The target was a bacterial protein-L-isoaspartate O-methyltransferase, an enzyme that helps repair damaged proteins. The site spanned helices, strands and loops on its surface, mixing nonpolar side chains with charged and polar ones. All structures and outcomes here were predicted by computation, and none was measured in an experiment.

Target sequence: MLLLALAGLFFSGGGPAPGRDENTVFARRRQAMVAGQLASRDIRDKRVLEAMGRVPRHLFIPPESRELAYEDFPLPIEEGQTISQPYIVALMTQCLELRGGERILEIGTGSGYQAAVLSVLAAKVYTIEYHASLAGTAAARLAELGYANVEVRSGDGFFGWPEAAPFDGIIVTCAARRLPKPLFDQLTEGGRLVIPLGRAADVQRLVRVRKVKEKPVEEEITLVRFVPMLGADKNKR

Starting 70-residue binder: MKRKLSARELVDKAVKYFETYDEDEEEFLKEFLRENFGKDVDDVTPFQIALVIVLYQFFKFRKNGIPFVI

In silico complex, binder last:
């Protein structure tokens, strides 16, 4: 019985089947999240709003706190990490200015939720997670839910993913003291990189970097507080 | 006869604390755990501790105009 159920799951292709999240309560809460936390603020990109209304955030949350999935705050996951506040996920996604054909690199896979949102909006998502256990769990979840255009790797995100470079957009969901040169080098001309810059103990500046004639052009978006980037980055203090 | 607090109950209890509490994280957590766990409620789990800490940080920074924490 259990083995037969597992054998049947590997045939799912494309994005998640509509309505297989059969809990109408969660679907209603997700739409309330979009209206009350996103559209009511400065999230204006209709494709981002649609993606946020489609991705079942509650399936990226540990079961004991699933009822909180659509609240306007982050939640803990394994390894001292979090699933980010819905607003920050939407804002960072909007800052990438996605049109549908992009190859995107994410640093800090976490639960896989941000990757799933990007998966709906871009051609391909590459995502790197420092903690091997989180990477494995996120990969399995993304595959089971049908996000087939996401590739997950465990490793030090400071170095990016040279084998798949260049990327049209890069999103960093952990704090870095300064812009990692390998990530900027792996960005296409005209590409966008979204990253919280600052020391781990401080409030960080969420910054969008555009590559213009091989030079970074920075725009500060807002103040944020993220977990630090681990590995080769010196922002461990 | 001990019961486990649901995630919603834990949030509701923590939010009431945040409305009036102005101590650092360690003192908040110490007092919060003492008042809400043990006796008729099962011992706090590592996940429940993580949830309370995440909420404390989020609401503390939101009071100070920081739109997001963690």

The binder began with its first and third helices against the target's Leu68, Phe73, Pro74 and Pro76, and its C-terminal tail near the target's Gln85, Ile88 and Arg225. Each trial mutated the incumbent, the best binder so far, and was compared with it.

In trial 1, the variant with Leu51→Val, Leu55→Arg and Val69→Asp was predicted to bind worse than the incumbent. In the third helix, Val51 kept the target's Pro76 but no longer reached its Leu68, while Arg55 put a charge beside its Phe73. In the tail, Asp69 lost the packing against the target's Arg225 and formed no salt bridge in exchange.

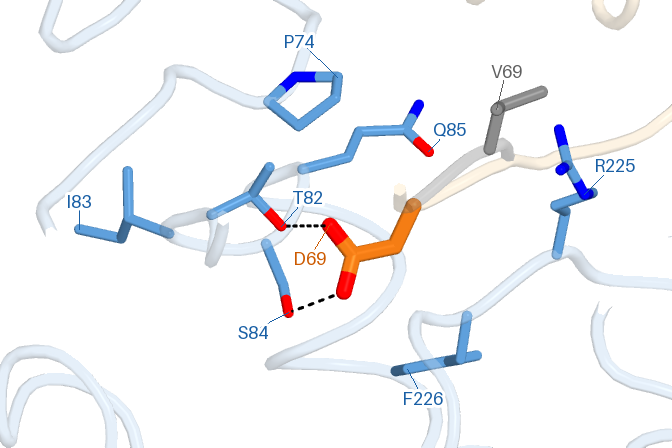
Val69→Asp near the target's Gln85 and Arg225, with the old side chain gray, the new one orange and target residues blue. Each close-up shows one of several predicted models, with close polar atoms joined by dashes; the text counts only contacts that most of the models share.

In trial 2, with Ala50→Leu, Phe58→Gln and Phe59→Tyr in the third helix, the predicted interaction was weakened. Gln58 hydrogen-bonded to the backbone of the target's Asp72 but gave up its Pro74 and Gln85, and Tyr59 lost its Phe73. Leu50's added contact with the target's Gly80 apparently could not offset the lost aromatic packing.

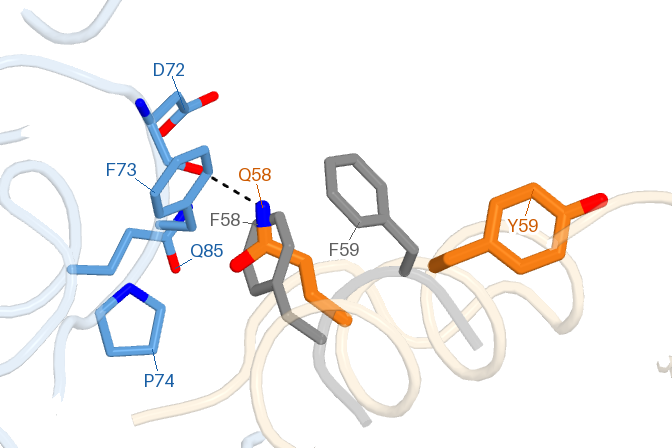
Phe58→Gln and Phe59→Tyr with the target's Asp72, Phe73, Pro74 and Gln85.

Trial 3's Phe68→Tyr and Val69→Ala made little difference to predicted binding. Tyr68 only grazed the target's Gln85 and Ile88, where phenylalanine had packed, while Ala69 traded the target's Arg225 for Ile88 and Phe226. Loss and gain within the tail may have cancelled.

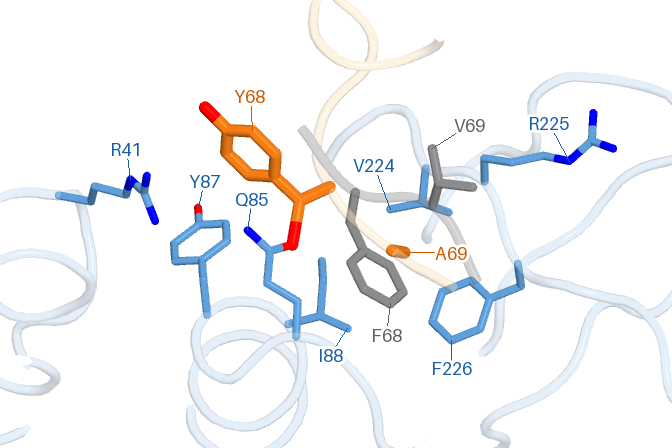
Phe68→Tyr and Val69→Ala with the target's Gln85, Ile88, Arg225 and Phe226.

For trial 4, Phe61→Trp, Pro67→Ala and Ile70→Val, computed affinity was similar to the incumbent's. Trp61 extended from the target's Val203 to Arg225, and Ala67 touched as little as proline had. Val70 exchanged the target's Thr82 for Ser84 and Phe226 but kept the backbone hydrogen bond to Arg225, which needs no particular side chain.

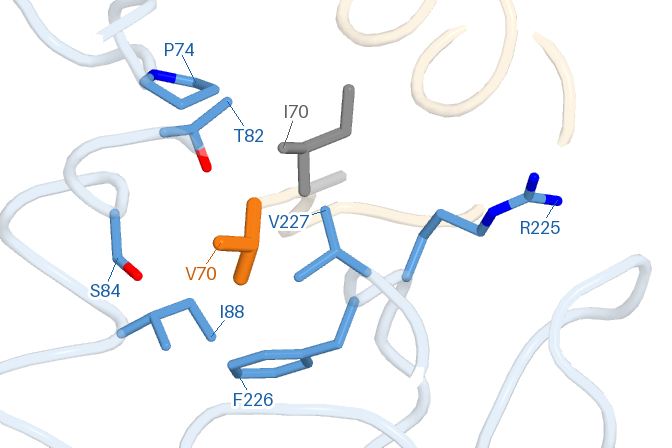
Ile70→Val with the target's Thr82, Ser84, Arg225 and Phe226.

Trial 5's sequence, containing Leu55→Ala, Phe58→Leu, Ile66→Val and Pro67→Lys, was predicted to bind far more loosely. Ala55 fell short of the target's Phe73, and Leu58 held only that residue. In the tail, Val66 withdrew from the target's Val203, Leu223 and Val224, and Lys67 added little. Thinning two nonpolar patches at once probably explained the large drop.

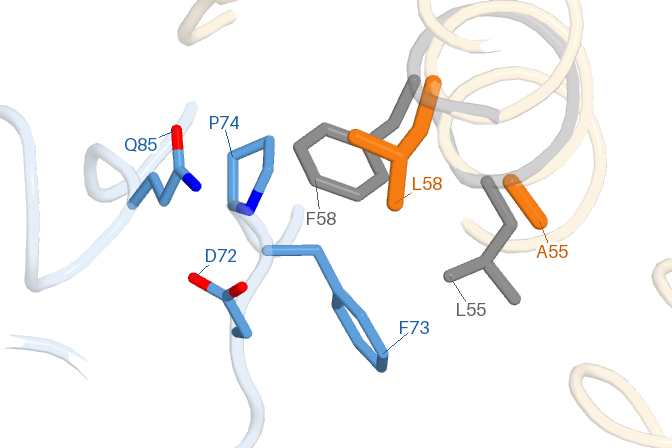
Phe58→Leu and Leu55→Ala with the target's Asp72, Phe73, Pro74 and Gln85.

Relative to the incumbent, trial 6's variant, with Ser6→Gln and Arg8→Phe, was predicted to bind about the same. Gln6, just before the first helix, made no lasting contact. Phe8 replaced a salt bridge to the target's Glu71 with packing on its Glu67 and Leu68, suggesting that this charge pair was dispensable.

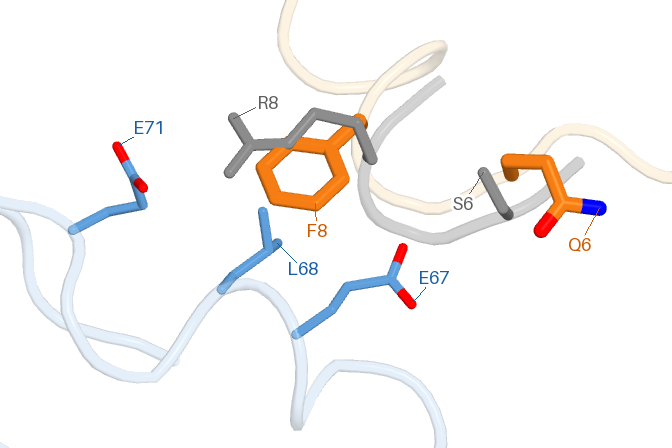
Arg8→Phe and Ser6→Gln with the target's Glu67, Leu68 and Glu71.

In the trial 7 variant, Val41→Pro, Val54→Thr, Phe61→Glu and Pro67→Ile, the modelled interaction was weakened. Thr54 kept the target's Pro74 and Pro76 and added Leu75, Glu61 left the target's Val203 for a salt bridge with Arg225, and Ile67 reached its Tyr87. These contacts did not explain the decline. Pro41, in a loop off the interface, might have strained the binder's fold.

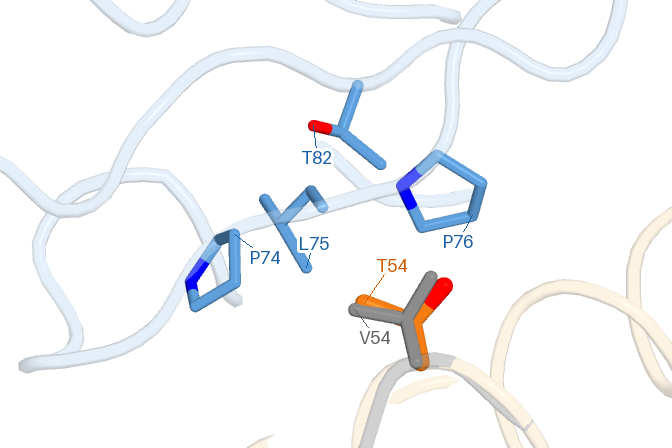
Val54→Thr with the target's Pro74, Leu75, Pro76 and Thr82.

Trial 8's Ala7→Leu, Ala50→Leu and Leu51→Glu made predicted binding much weaker. The complex could not be modelled reliably, so the new contacts were unknown. The original residues had lain against the target's Ser65, Leu68 and Pro76, where extra bulk and a partly buried carboxylate would plausibly fit badly.

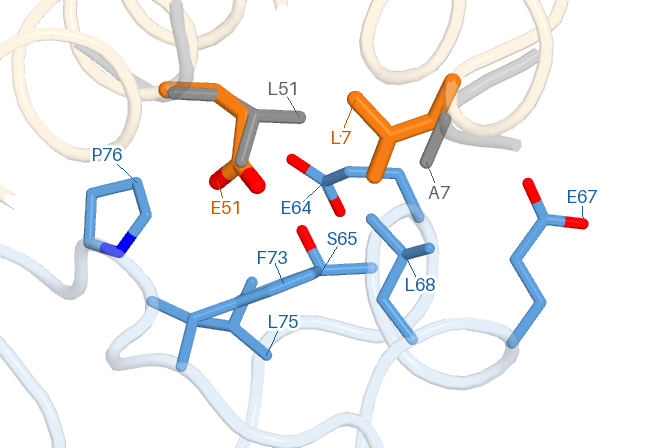
Ala7→Leu and Leu51→Glu with the target's Ser65, Leu68 and Pro76.

For trial 9, Phe47→Pro, Pro67→Leu and Phe68→Tyr, expected affinity was similar to the incumbent's. Pro47, in the third helix, shed the ring's packing on the target's Pro62, Ser65 and Pro76 and only brushed Glu64. Leu67 stayed peripheral, and Tyr68 shifted to the target's Val224. Phe47's broad contact therefore seemed to contribute little.

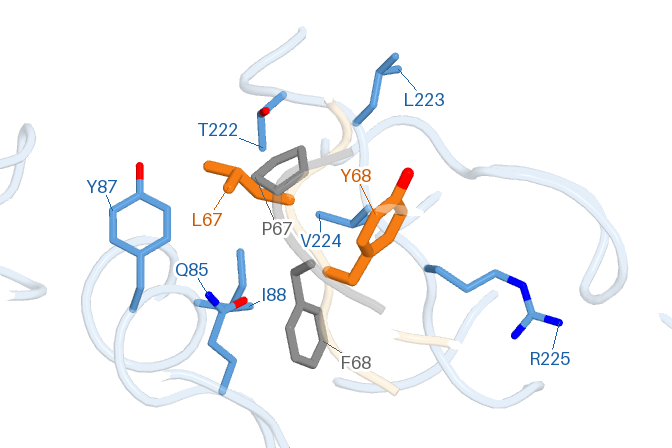
Phe68→Tyr and Pro67→Leu with the target's Gln85, Ile88, Leu223 and Val224.

Trial 10's sequence, containing Val11→Leu, Phe68→Val and Ile70→Val, was predicted to bind about as tightly. Leu11, in the first helix, still met the target's Leu68 and Phe73. Val68 settled on the target's Tyr87, Ile88 and Val224, and Val70 kept the backbone bond to its Arg225. This tail apparently tolerated smaller nonpolar side chains.

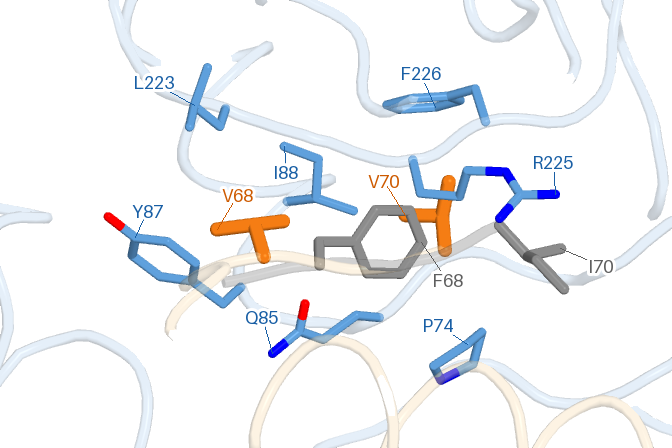
Ile70→Val and Phe68→Val with the target's Tyr87, Ile88, Arg225 and Phe226.

Against the incumbent, trial 11's variant, with Leu51→Glu, Phe61→Met, Ile66→Tyr and Phe68→Arg, was expected to bind worse. Glu51 lost the target's Leu68, and Tyr66 left the patch around its Val203. Arg68 gave up the target's Pro74, Gln85 and Ile88 for Tyr87 and a salt bridge with Asp42. Neither this nor Met61's wider reach, to the target's Val224 and Arg225, seemed to repay the lost packing.

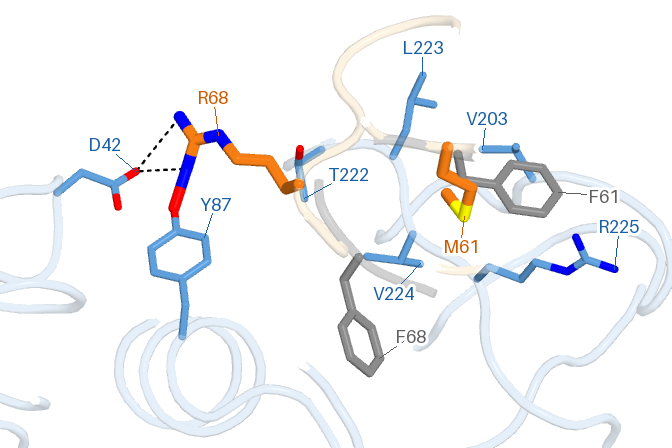
Phe68→Arg and Phe61→Met with the target's Asp42, Tyr87, Val203 and Arg225, the old binder overlaid on the new pose.

With trial 12's Phe47→Leu, Phe61→Asp, Pro67→Ile and Ile70→Gly, the predicted interaction was strengthened, and this variant became the incumbent. Leu47 kept the target's Pro62 and Glu64, Asp61 formed a salt bridge with its Arg225, and Ile67 covered its Val203, Leu223 and Val224. Gly70 retained the backbone bonds to the target's Thr82 and Arg225, while the binder's Val69 gained backbone bonds to the target's Gln85. A more flexible tail may have seated better. Trial 7 had also combined an acid at 61 with Ile67, so that pairing was no guarantee.

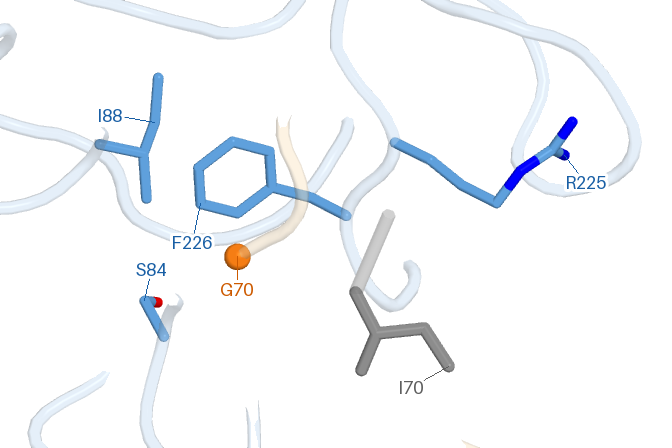
Ile70→Gly with the target's Ser84, Ile88, Arg225 and Phe226, the old binder overlaid on the new pose.

Trial 13's Glu23→Leu and Val69→Ala made predicted binding stronger, and both were carried forward. Loop position 23 stayed off the interface. Ala69 kept a backbone bond to the target's Gln85, added bonds to Ser84 and Arg225, and packed on Ile88 and Phe226 instead of Pro74. Its small size may have let the main chain approach more closely, although the same mutation had brought no net gain in trial 3's different tail.

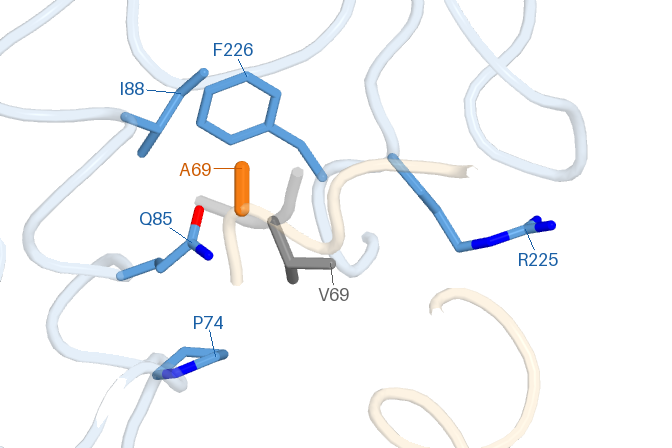
Val69→Ala with the target's Pro74, Gln85, Ile88, Arg225 and Phe226.

For trial 14, Arg8→Gly, Leu51→Thr and Ala69→Pro, computed affinity was similar, and the incumbent stayed. Gly8 lost the salt bridge to the target's Glu71, and Thr51 kept its Pro76 but not Leu68. Pro69, which has no amide hydrogen to donate, lost alanine's backbone bonds. The contacts did not explain why these losses cost so little.

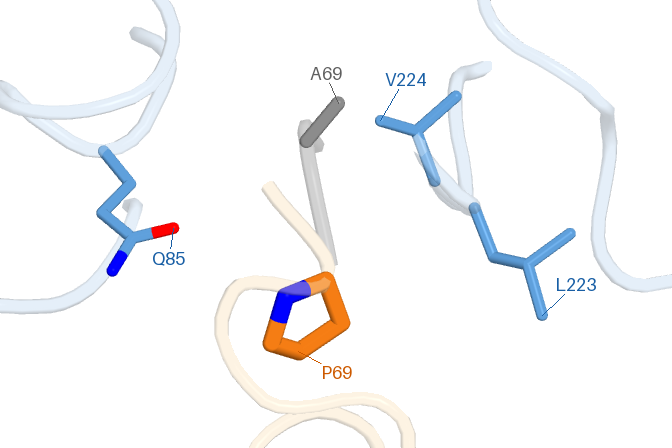
Ala69→Pro with the target's Gln85, Leu223 and Val224, the old binder overlaid on the new pose.

Trial 15's sequence, containing Glu31→Arg, Val54→Thr and Ile66→Leu, was predicted to bind more tightly and became the incumbent. Arg31, in the second helix, lay away from the target. Thr54, similar in shape to valine, kept the target's Pro74 and Pro76, while Leu66 left its Val203 and Val224 and merely skimmed Thr222 and Leu223. The binder's Phe58 regained the target's Pro74 and Gln85, which may have helped, but no single mutation could be credited.

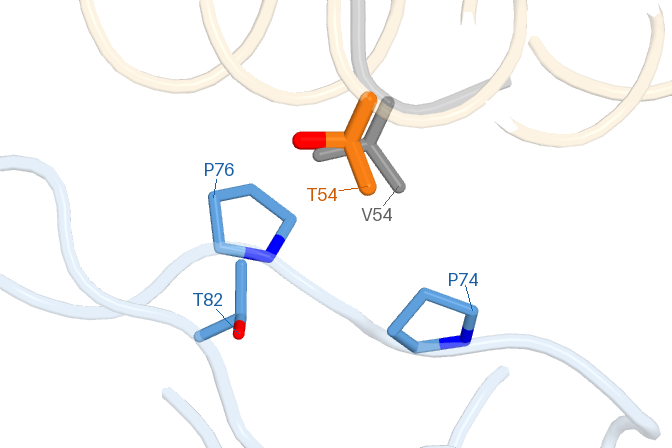
Val54→Thr with the target's Pro74, Pro76 and Thr82.

Relative to the incumbent, trial 16's variant, with Ala50→Leu, Phe58→Met and Leu66→Ile, was predicted to bind worse. Leu50 reached nothing beyond the target's Pro76, and Met58 held its Phe73 but lost Pro74 and Gln85, perhaps for want of a broad, flat ring. Ile66 returned to the target's Val203 and Val224, but the binder's Ile67 came off the target's Val203 and Leu223.

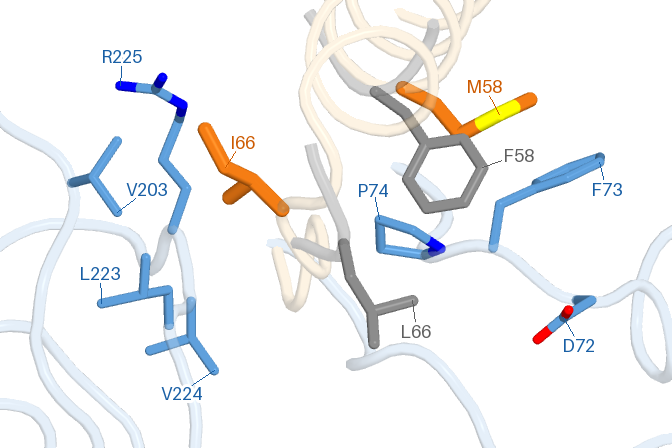
Phe58→Met and Leu66→Ile with the target's Phe73, Pro74, Val203 and Val224.

In the trial 17 variant, Ser6→Lys, Ala50→Val, Phe58→Tyr and Phe68→Leu, the modelled interaction was greatly weakened. Lys6 and Val50 contacted what their predecessors had. Tyr58 kept the target's Phe73 and Pro74 and hydrogen-bonded to its Asp72 and Gln85. Leu68 in the binder lost the target's Gln85 and a backbone bond to Leu223, and its neighbor Ile67 slipped off the target's Val203 and Leu223. A displaced tail or the cost of burying a hydroxyl may have contributed, but the contacts did not fully explain so large a drop.

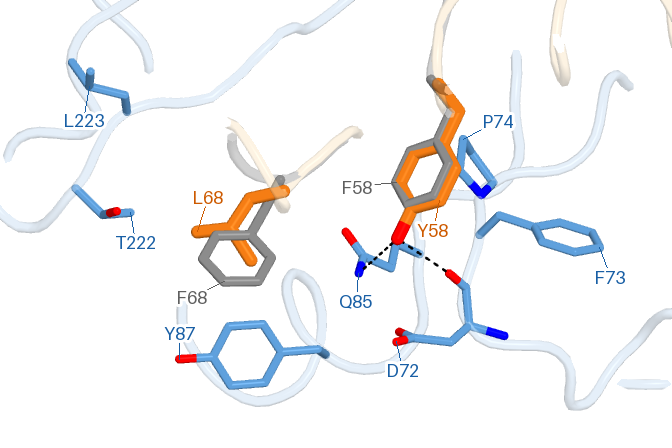
Phe68→Leu and Phe58→Tyr with the target's Asp72, Phe73, Gln85 and Leu223.

The best design overall came from trial 15 and combined the mutations of trials 12, 13 and 15. It was predicted to bind far better than the start, with a confidently modelled interface.

Final binder: MKRKLSARELVDKAVKYFETYDLDEEEFLKRFLRENFGKDVDDVTPLQIALVITLYQFFKDRKNGLIFAG

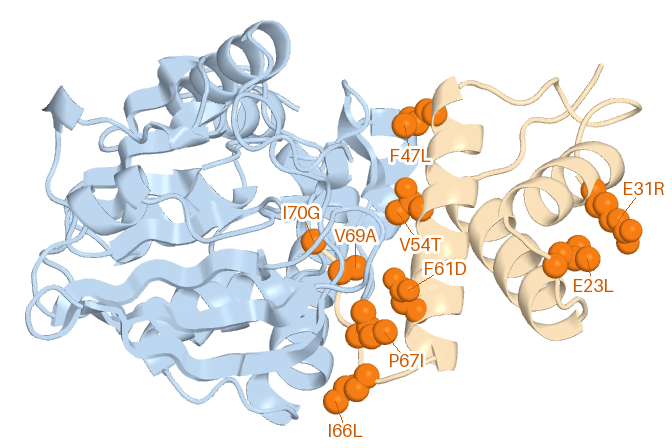
The whole final complex, with the target pale blue, the binder pale orange and side chains that differ from the start as orange spheres.

The predictions favored largely nonpolar helical packing over the target's Leu68, Phe73, Pro74 and Pro76, supplied by the binder's Ala7, Val11, Ala50, Leu51, Thr54, Leu55 and Phe58. Every variant that replaced Phe58 or Leu55, enlarged Ala50 or put glutamate at 51 had lower predicted affinity, so these changes were best avoided, though none was tested alone. Binder positions 8 and 47 were more forgiving.

Across the rest of the site, the predictions favored Asp61 opposite the target's Arg225 and a close-fitting tail, with Ile67 on the target's Val203, Leu223 and Val224, and Phe68 against its Tyr87 and Ile88. Small residues at 69 and 70 suited backbone hydrogen bonding to the target's Thr82, Gln85 and Arg225. Charged side chains at binder positions 67 to 69 appeared only in variants predicted to bind more weakly.